# Changing a nanobody against an NTF2 fold immunity protein

The target was an NTF2 fold immunity protein domain-containing protein from Spartinivicinus.

Target sequence: MLQLGPNLIQFQAAKELSEHCPAAKEIQQELVNINQQTGIKWVFANGFWDQTKNKCSVIYHHSSEPVNEEYQLTVFAKQTENGWQVSHQLKQPN

Starting nanobody, numbered sequentially: EVQLVESGGGVVQPGGSLRLSCVASRISISRHIVAWYRQTPGNQRDWLATIISPENTFYADSVKGRFTVSRDNAKNTVYLQMNSLRPEDTALYYCRDFNTNYWGQGTLVTVSS

Folding the sequences together gives this model.
Amino acid sequence: MLQLGPNLIQFQAAKELSEHCPAAKEIQQELVNINQQTGIKWVFANGFWDQTKNKCSVIYHHSSEPVNEEYQLTVFAKQTENGWQVSHQLKQPN
Amino acid sequence: EVQLVESGGGVVQPGGSLRLSCVASRISISRHIVAWYRQTPGNQRDWLATIISPENTFYADSVKGRFTVSRDNAKNTVYLQMNSLRPEDTALYYCRDFNTNYWGQGTLVTVSS
Repeated sequence: MLQLGPNLIQFQAAKELSEHCPAAKEIQQELVNINQQTGIKWVFANGFWDQTKNKCSVIYHHSSEPVNEEYQLTVFAKQTENGWQVSHQLKQPN
Repeated sequence: EVQLVESGGGVVQPGGSLRLSCVASRISISRHIVAWYRQTPGNQRDWLATIISPENTFYADSVKGRFTVSRDNAKNTVYLQMNSLRPEDTALYYCRDFNTNYWGQGTLVTVSS
């Protein structure tokens, strides 16, 4: 893992997700749902824990093949008064 | 306003073929992740096929080898070619732009036995 700021940690191995993200199960379940809805097998790239915002963000790639136009999928969970709010964002390559 | 519109549905005999179209307006879907789904009454929508690019297409096992997803960027359109249709393929078919999470309203396919 890598300290990026006072309350921001980066981790680069999928097995570190449950060590650093309190919402690891929620992130993993959202990924399973996305994979089922699209048929794409998104592969872990890295993750972030923001202690100030109580927010996990995990970045995935859709292929291990070299492709200049690959998408990144970010799945994130933010703590609310009703538990973890989970969402995702898709980023296109430039 | 942004719309996705499915078309090409209809009534066909078992073993027949149909080509569905998903046309986008007010947005470009030329590089988007677009998927096809179908739904029967009382059931959840089932994922069928996804296109990212001509080299990156994905299919559910139930349709693999019979259905082909493709794209024509000049027409801002994604297609679903359906061959060897069976009565169990009867459903309302939807396209979805995963990048924006817009859905079309659906096009009905009926395969009569």

All structures and binding effects here were computed rather than measured, so they may be mistaken.

## N56I/R96Q

The binder's N56, in CDR2, grazed target H62, while R96 in CDR3 hydrogen-bonded to target Q37. Changing both was predicted to diminish binding greatly. No reliable complex emerged, and the starting design stayed. Glutamine is shorter than arginine and may not have reached Q37, though isoleucine could share the blame.

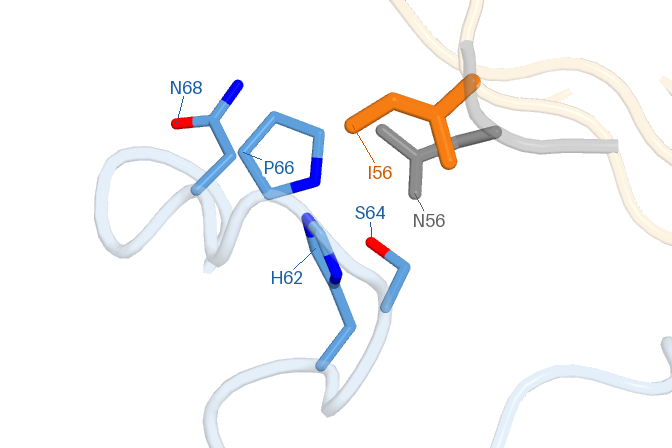
N56I beside target H62, S64 and P66, with the old side chain gray, the new one orange and the target blue. In every panel, a dashed line is a polar contact in that particular model; the description keeps to bonds found in a majority of the models.

## F58V/R96K/F98L

Besides R96, this variant replaced two binder phenylalanines: F58 in CDR2, against target G39 and I40, and F98 in CDR3, against target I34, T38, H88 and L90. It came out behind in the prediction and was dropped. V58 kept only G39, L98 kept only T38, and K96 found no stable partner. The smaller side chains probably covered too little surface.

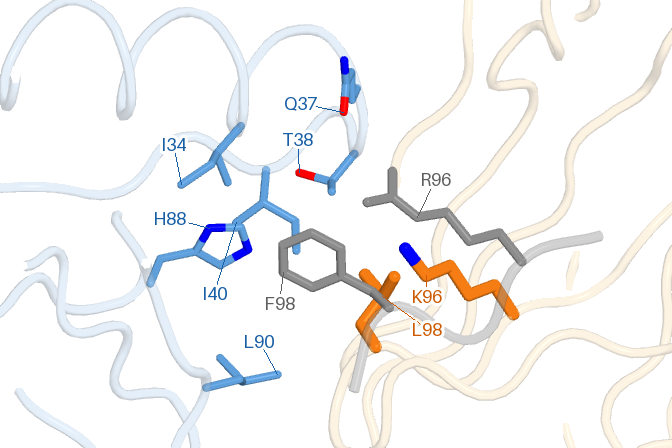
F98L and R96K with target I34, Q37, T38, H88 and L90.

## R31K/N99T

In the binder's CDR1, R31 hydrogen-bonded to the backbone of target P93 and, through its own backbone, to Y71. N99 in CDR3 bonded to target Y71 and rested on L90.

The pair was predicted to boost binding and became the best design so far. K31 kept the Y71 bond, formed a salt bridge with target E69 and bonded to the N94 backbone. T99 retained only L90, while binder S53 gained a bond to the target's E65 backbone. The new charge pairing plausibly helped, although neither change was tested alone.

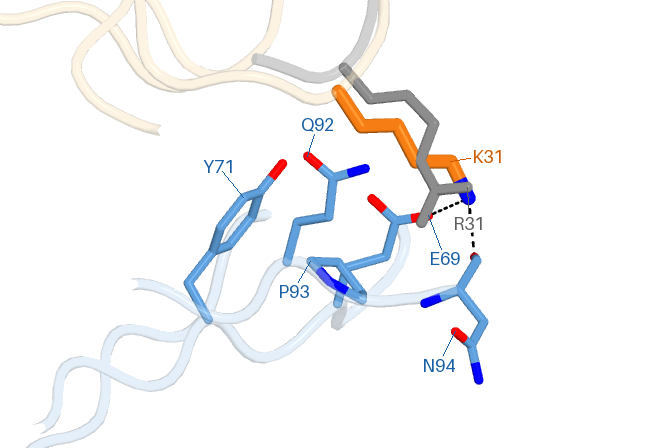
R31K among target E69, Y71, P93 and N94.

## I52V/F58S/F98N

The binder's I52, in CDR2, lay against target I40, H62 and Y71. F58 covered target G39 and I40, and F98 met I34, T38 and H88. The variant was a far poorer predicted binder, with no dependable pose, and was discarded. Shrinking three hydrophobic side chains, two into polar ones, likely removed too much packing.

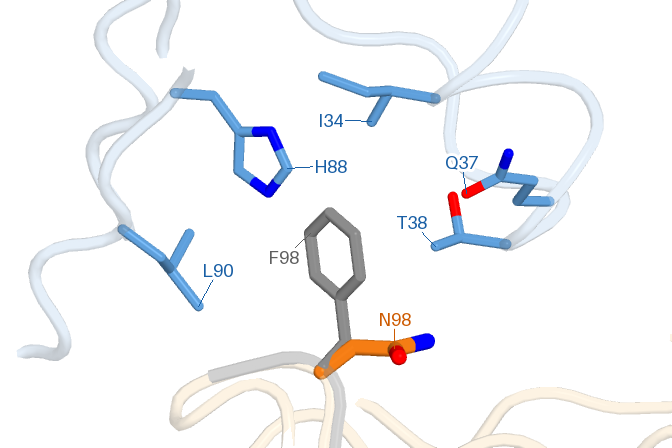
F98N, laid onto the earlier pose, near target I34, T38 and H88.

## I33V/F98W

I33 in the binder's CDR1 touched target I40, W42, Y71 and L90, while F98 sat against the helix residues I34 and T38 and the strand residue H88.

These changes were computed to be favorable, and both were carried forward. W98 kept phenylalanine's partners and added target Q37, and binder N101 gained a hydrogen bond to H88. V33 held only Y71 and L90, and binder N56 and T99 each lost a contact. The broader indole ring may have outweighed those losses, but valine's contribution could not be separated.

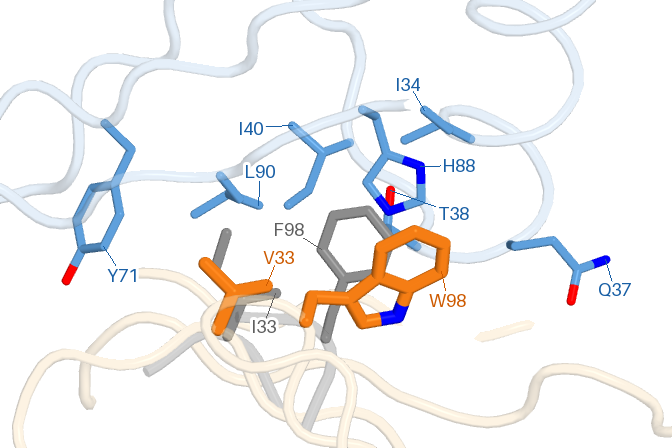
F98W and I33V with target I34, Q37, T38, Y71, H88 and L90.

## H32T/T99W

Both binder residues made only glancing contact, H32 in CDR1 with target Q92 and T99 with L90 and Q92. The variant came out far behind in the prediction and was set aside. Without a credible pose the cause stayed uncertain, though a second tryptophan next to W98 may have crowded the loop.

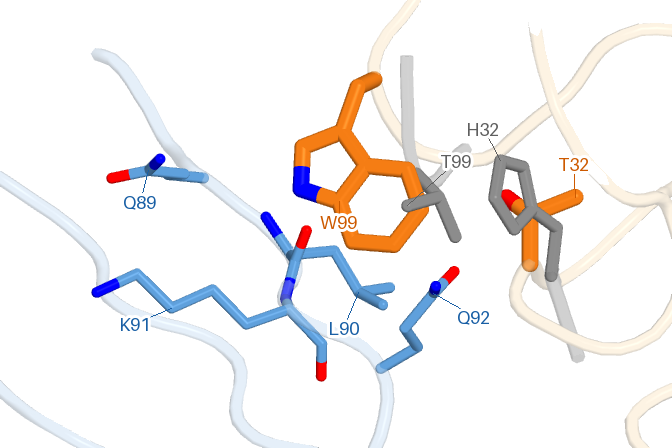
T99W and H32T, laid onto the earlier pose, near target L90 and Q92.

## S53T/T99P

The binder's S53, in CDR2, hydrogen-bonded to target S64 and the E65 backbone, while T99 brushed L90 and Q92. The changes were computed to be unfavorable and were not kept. T53 traded those bonds for packing on target Y71, and P99 rested on L90. Binder K31 also lost its bond to N94, and W98 lost Q37. The new packing apparently did not repay these losses.

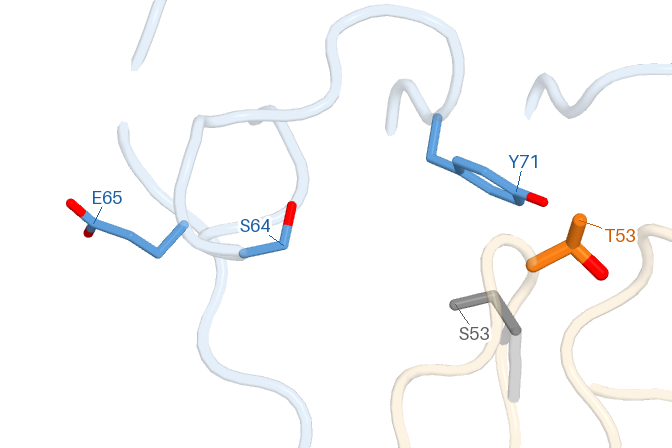
S53T beside target S64, E65 and Y71.

## W98F/N101Q

In the binder's CDR3, W98 spanned target I34, Q37, T38 and H88, and N101 hydrogen-bonded to H88. This variant was a poorer predicted binder, leaving the best design so far unchanged. F98 exchanged Q37 for L90, while Q101 packed on H88 and bonded to its backbone. With contacts also gained elsewhere, the decline had no obvious explanation.

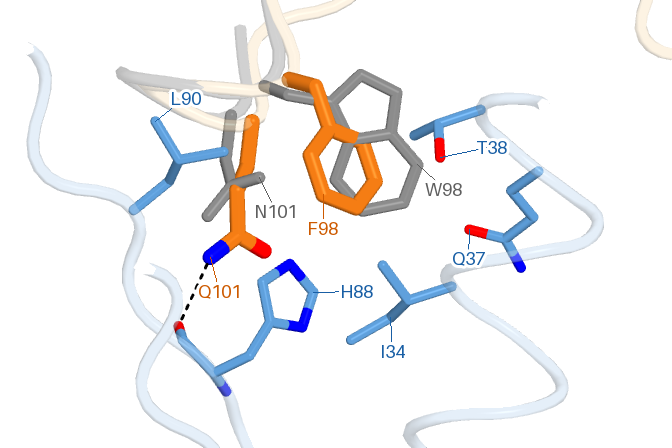
W98F and N101Q with target I34, Q37, T38, H88 and L90.

## N56Y/N101S

Each binder asparagine hydrogen-bonded to a target histidine, N56 to H62 and N101 to H88. Replacing them was predicted to diminish binding, so both stayed. Y56 lay along the target's S64, E65 and P66, and the shorter S101 hardly reached H88. Aromatic contact with that stretch seemingly failed to offset the two lost bonds.

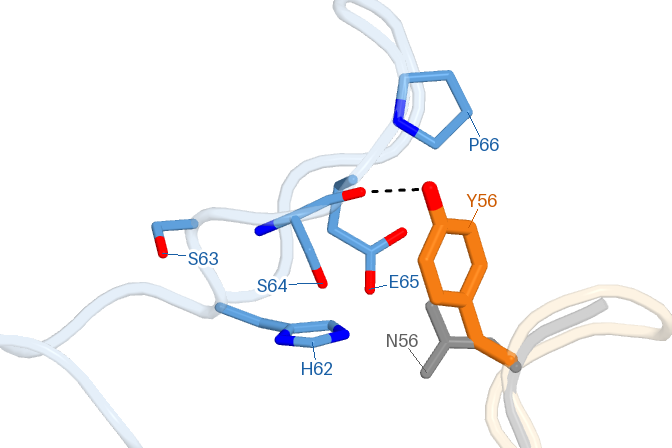
N56Y near target H62, S64, E65 and P66.

## I52M/F58I/T99V

The binder's I52 contacted target I40, H62 and Y71, F58 covered G39 and I40, and T99 skimmed L90 and Q92.

The trio came out ahead in the prediction and became the best design so far. Each new residue kept its predecessor's partners. Nearby, binder S53 gained a hydrogen bond to target E69 and H32 settled against Q92, while N56 lost its bond to H62. Flexible methionine may have helped CDR2 seat itself, but the contacts singled out no one change.

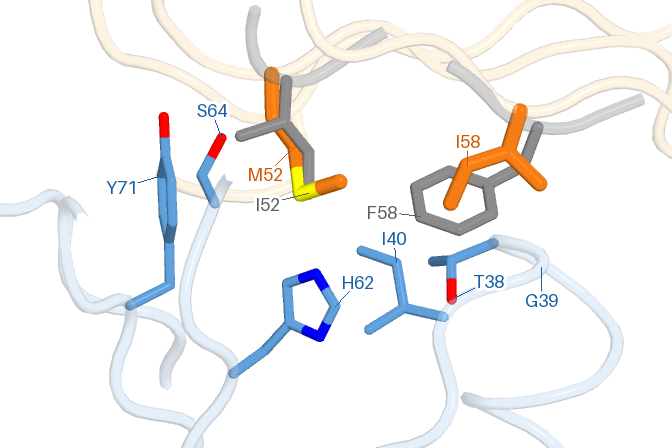
I52M and F58I against target G39, I40, H62 and Y71.

## K31G/T50D

The binder's K31 paired with target E69, packed on Q92 and made hydrogen bonds with Y71 and N94. T50 in CDR2 bonded to the backbone of target T38. The changes were computed to be strongly unfavorable, gave no trustworthy complex and were rejected. Glycine cannot form the salt bridge, and aspartate, normally unable to donate a hydrogen bond, would probably suit a backbone carbonyl poorly.

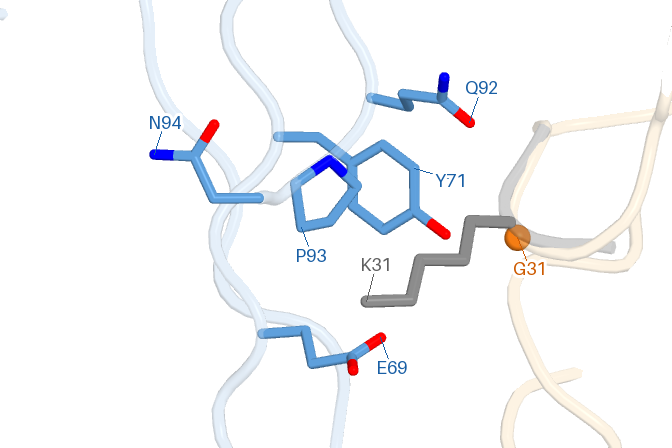
K31G, laid onto the earlier pose, near target E69, Y71, Q92 and N94.

## K31Y/I58K

Here the binder's E69 partner, K31, was replaced together with I58, which lay on target G39 and I40. The result was a poorer predicted binder and was not retained. Y31 preserved the backbone bond to Y71 and the Q92 packing, but lost E69 and N94. K58 touched only G39. Losing the charge pair and placing a charge beside hydrophobic I40 could both have hurt.

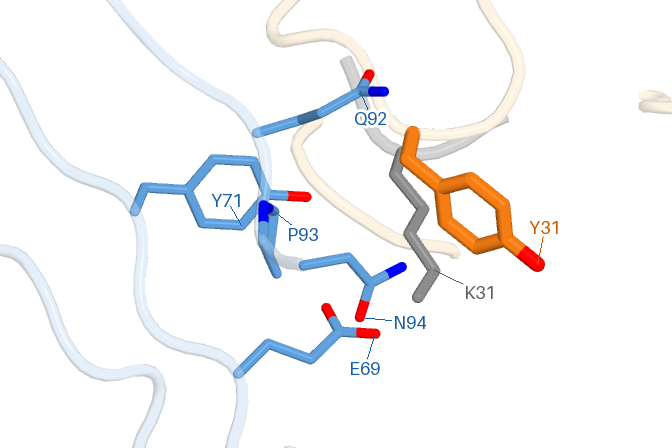
K31Y among target E69, Y71, Q92 and N94.

## K31A/M52F/S53L

Along with K31, this variant altered the binder's M52, against target I40, H62 and Y71, and S53, which bonded to E69 and, through its backbone, to S64 and Y71. Binding was predicted to diminish sharply, and the variant was dropped with no convincing pose. Both side chains that engaged E69 were gone, and the bulkier pair in CDR2 may also have fitted badly.

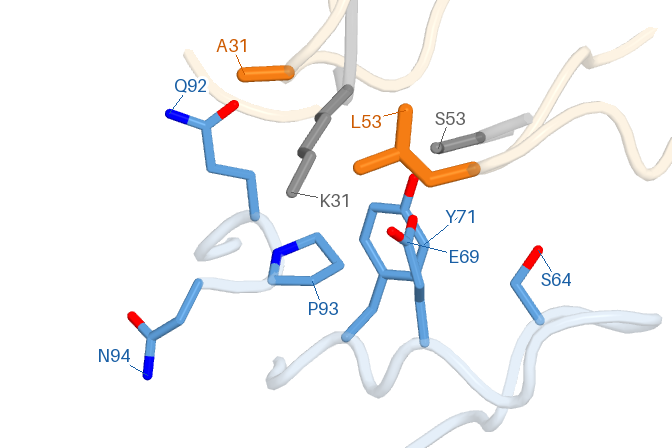
K31A and S53L, laid onto the earlier pose, near target S64, E69 and Y71.

## M52I/S53D/W98F

The binder's M52 packed around target I40 and Y71, S53 bonded to E69, and W98 covered I34, Q37, T38 and H88. This combination fell far behind in the prediction and was abandoned. It yielded no reliable placement. Aspartate might have been repelled by E69, though the other two changes could have been enough.

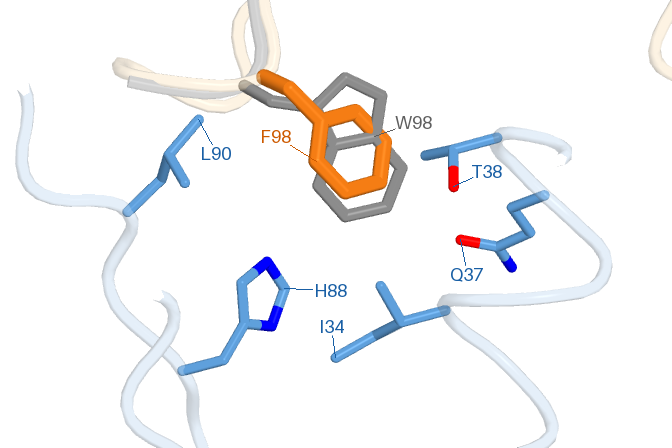
W98F near target I34, Q37, T38 and H88.

## S53N/W98F

The binder's S53 linked target S64, E69 and Y71, while W98 bridged the target helix and H88. Changing the two was computed to be unfavorable, and neither change was kept. N53 retained only the backbone bond to Y71, and F98 touched just Q37 and T38. Asparagine was perhaps too large for serine's place, and the smaller ring covered less.

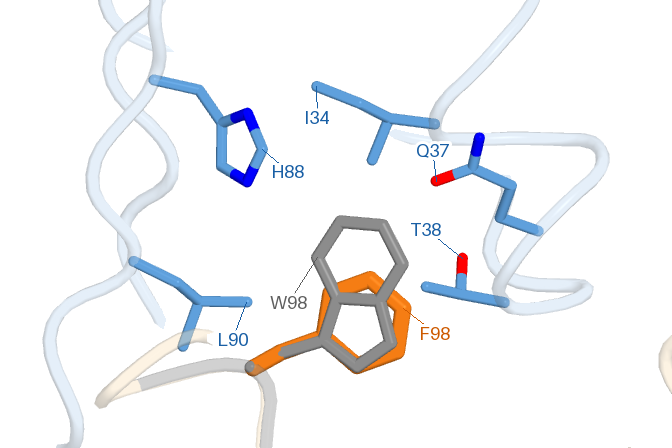
W98F with target I34, Q37, T38, H88 and L90.

## N56H/W98N

By now the binder's N56 only brushed target H62, S64 and E65, whereas W98 pressed against I34, Q37, T38 and H88. The variant was a much poorer predicted binder, lacked a credible pose and was discarded. Losing the large ring seemed the likelier cause, since the earlier variant carrying N98 had fared similarly.

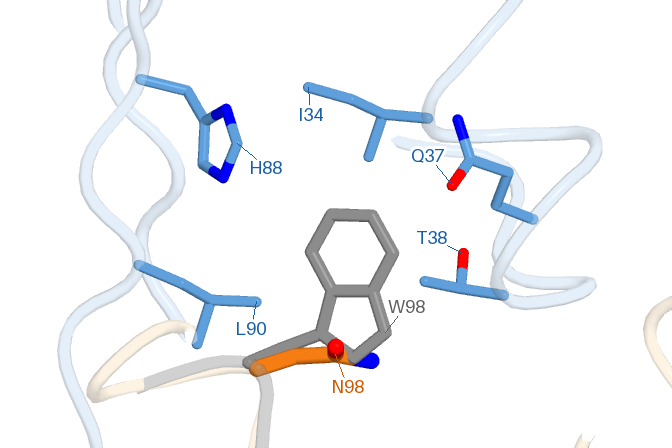
W98N, laid onto the earlier pose, near target I34, Q37, T38 and H88.

## M52I/W98F

These changes restored two starting residues, replacing the binder's M52 at target I40, H62 and Y71, and W98 at I34, Q37, T38 and H88. They were predicted to diminish binding greatly and were not adopted.

I52 kept methionine's partners and added a backbone bond to Y71, while F98 gained L90 but lost Q37 and H88. Farther away, binder K31 lost E69 and Q92, and S53 lost its bond to S64. Both restored residues had served in earlier leading designs, so their effect probably depended on the surrounding changes.

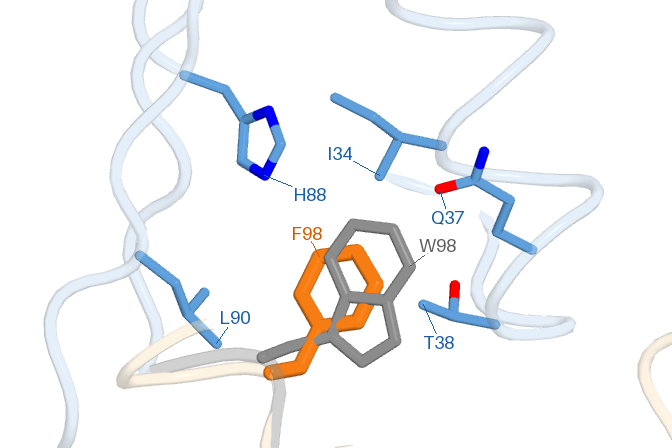
W98F beside target I34, Q37, T38, H88 and L90.

## The resulting design

The best design overall carried R31K/I33V/I52M/F58I/F98W/N99V. It was a far better predicted binder than the start, with a confidently modelled interface.

Final sequence: EVQLVESGGGVVQPGGSLRLSCVASRISISKHVVAWYRQTPGNQRDWLATIMSPENTIYADSVKGRFTVSRDNAKNTVYLQMNSLRPEDTALYYCRDWVTNYWGQGTLVTVSS

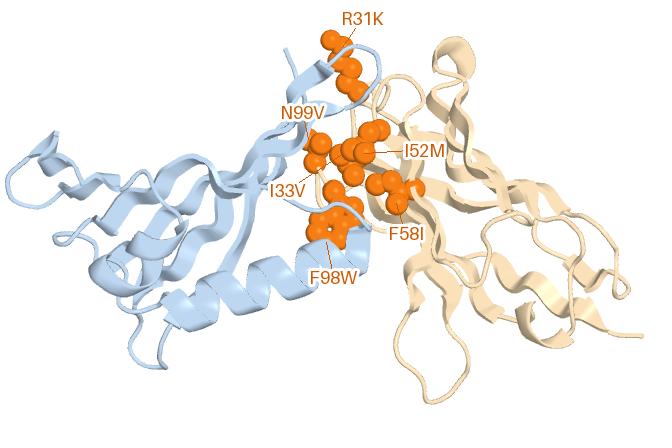
The final complex, with the target pale blue, the binder pale orange and changed side chains as orange spheres.

## What this target wants from a binder

Because changes always came in groups, preferences at single positions remained inferences. The predictions favored a large aromatic at binder position 98, ideally tryptophan, across target I34, Q37, T38 and H88, with N101 bonding to H88. They also favored lysine at 31 and a small serine at 53, which both engaged target E69 and made backbone bonds to Y71.

Hydrophobic binder residues suited the surface between these sites: V33 on target Y71 and L90, M52 on I40, H62 and Y71, and I58 on G39 and I40. The binder's framework Y37 and W47, together with T50, held the target's Q37 to G39 stretch, and P54 rested on P66 and V67.

The predictions argued against small or polar residues at binder positions 58 and 98, losing the positive charge at 31, and enlarging S53. Variants that replaced R96, put aspartate at 50, or placed tryptophan or proline at 99 also came out behind.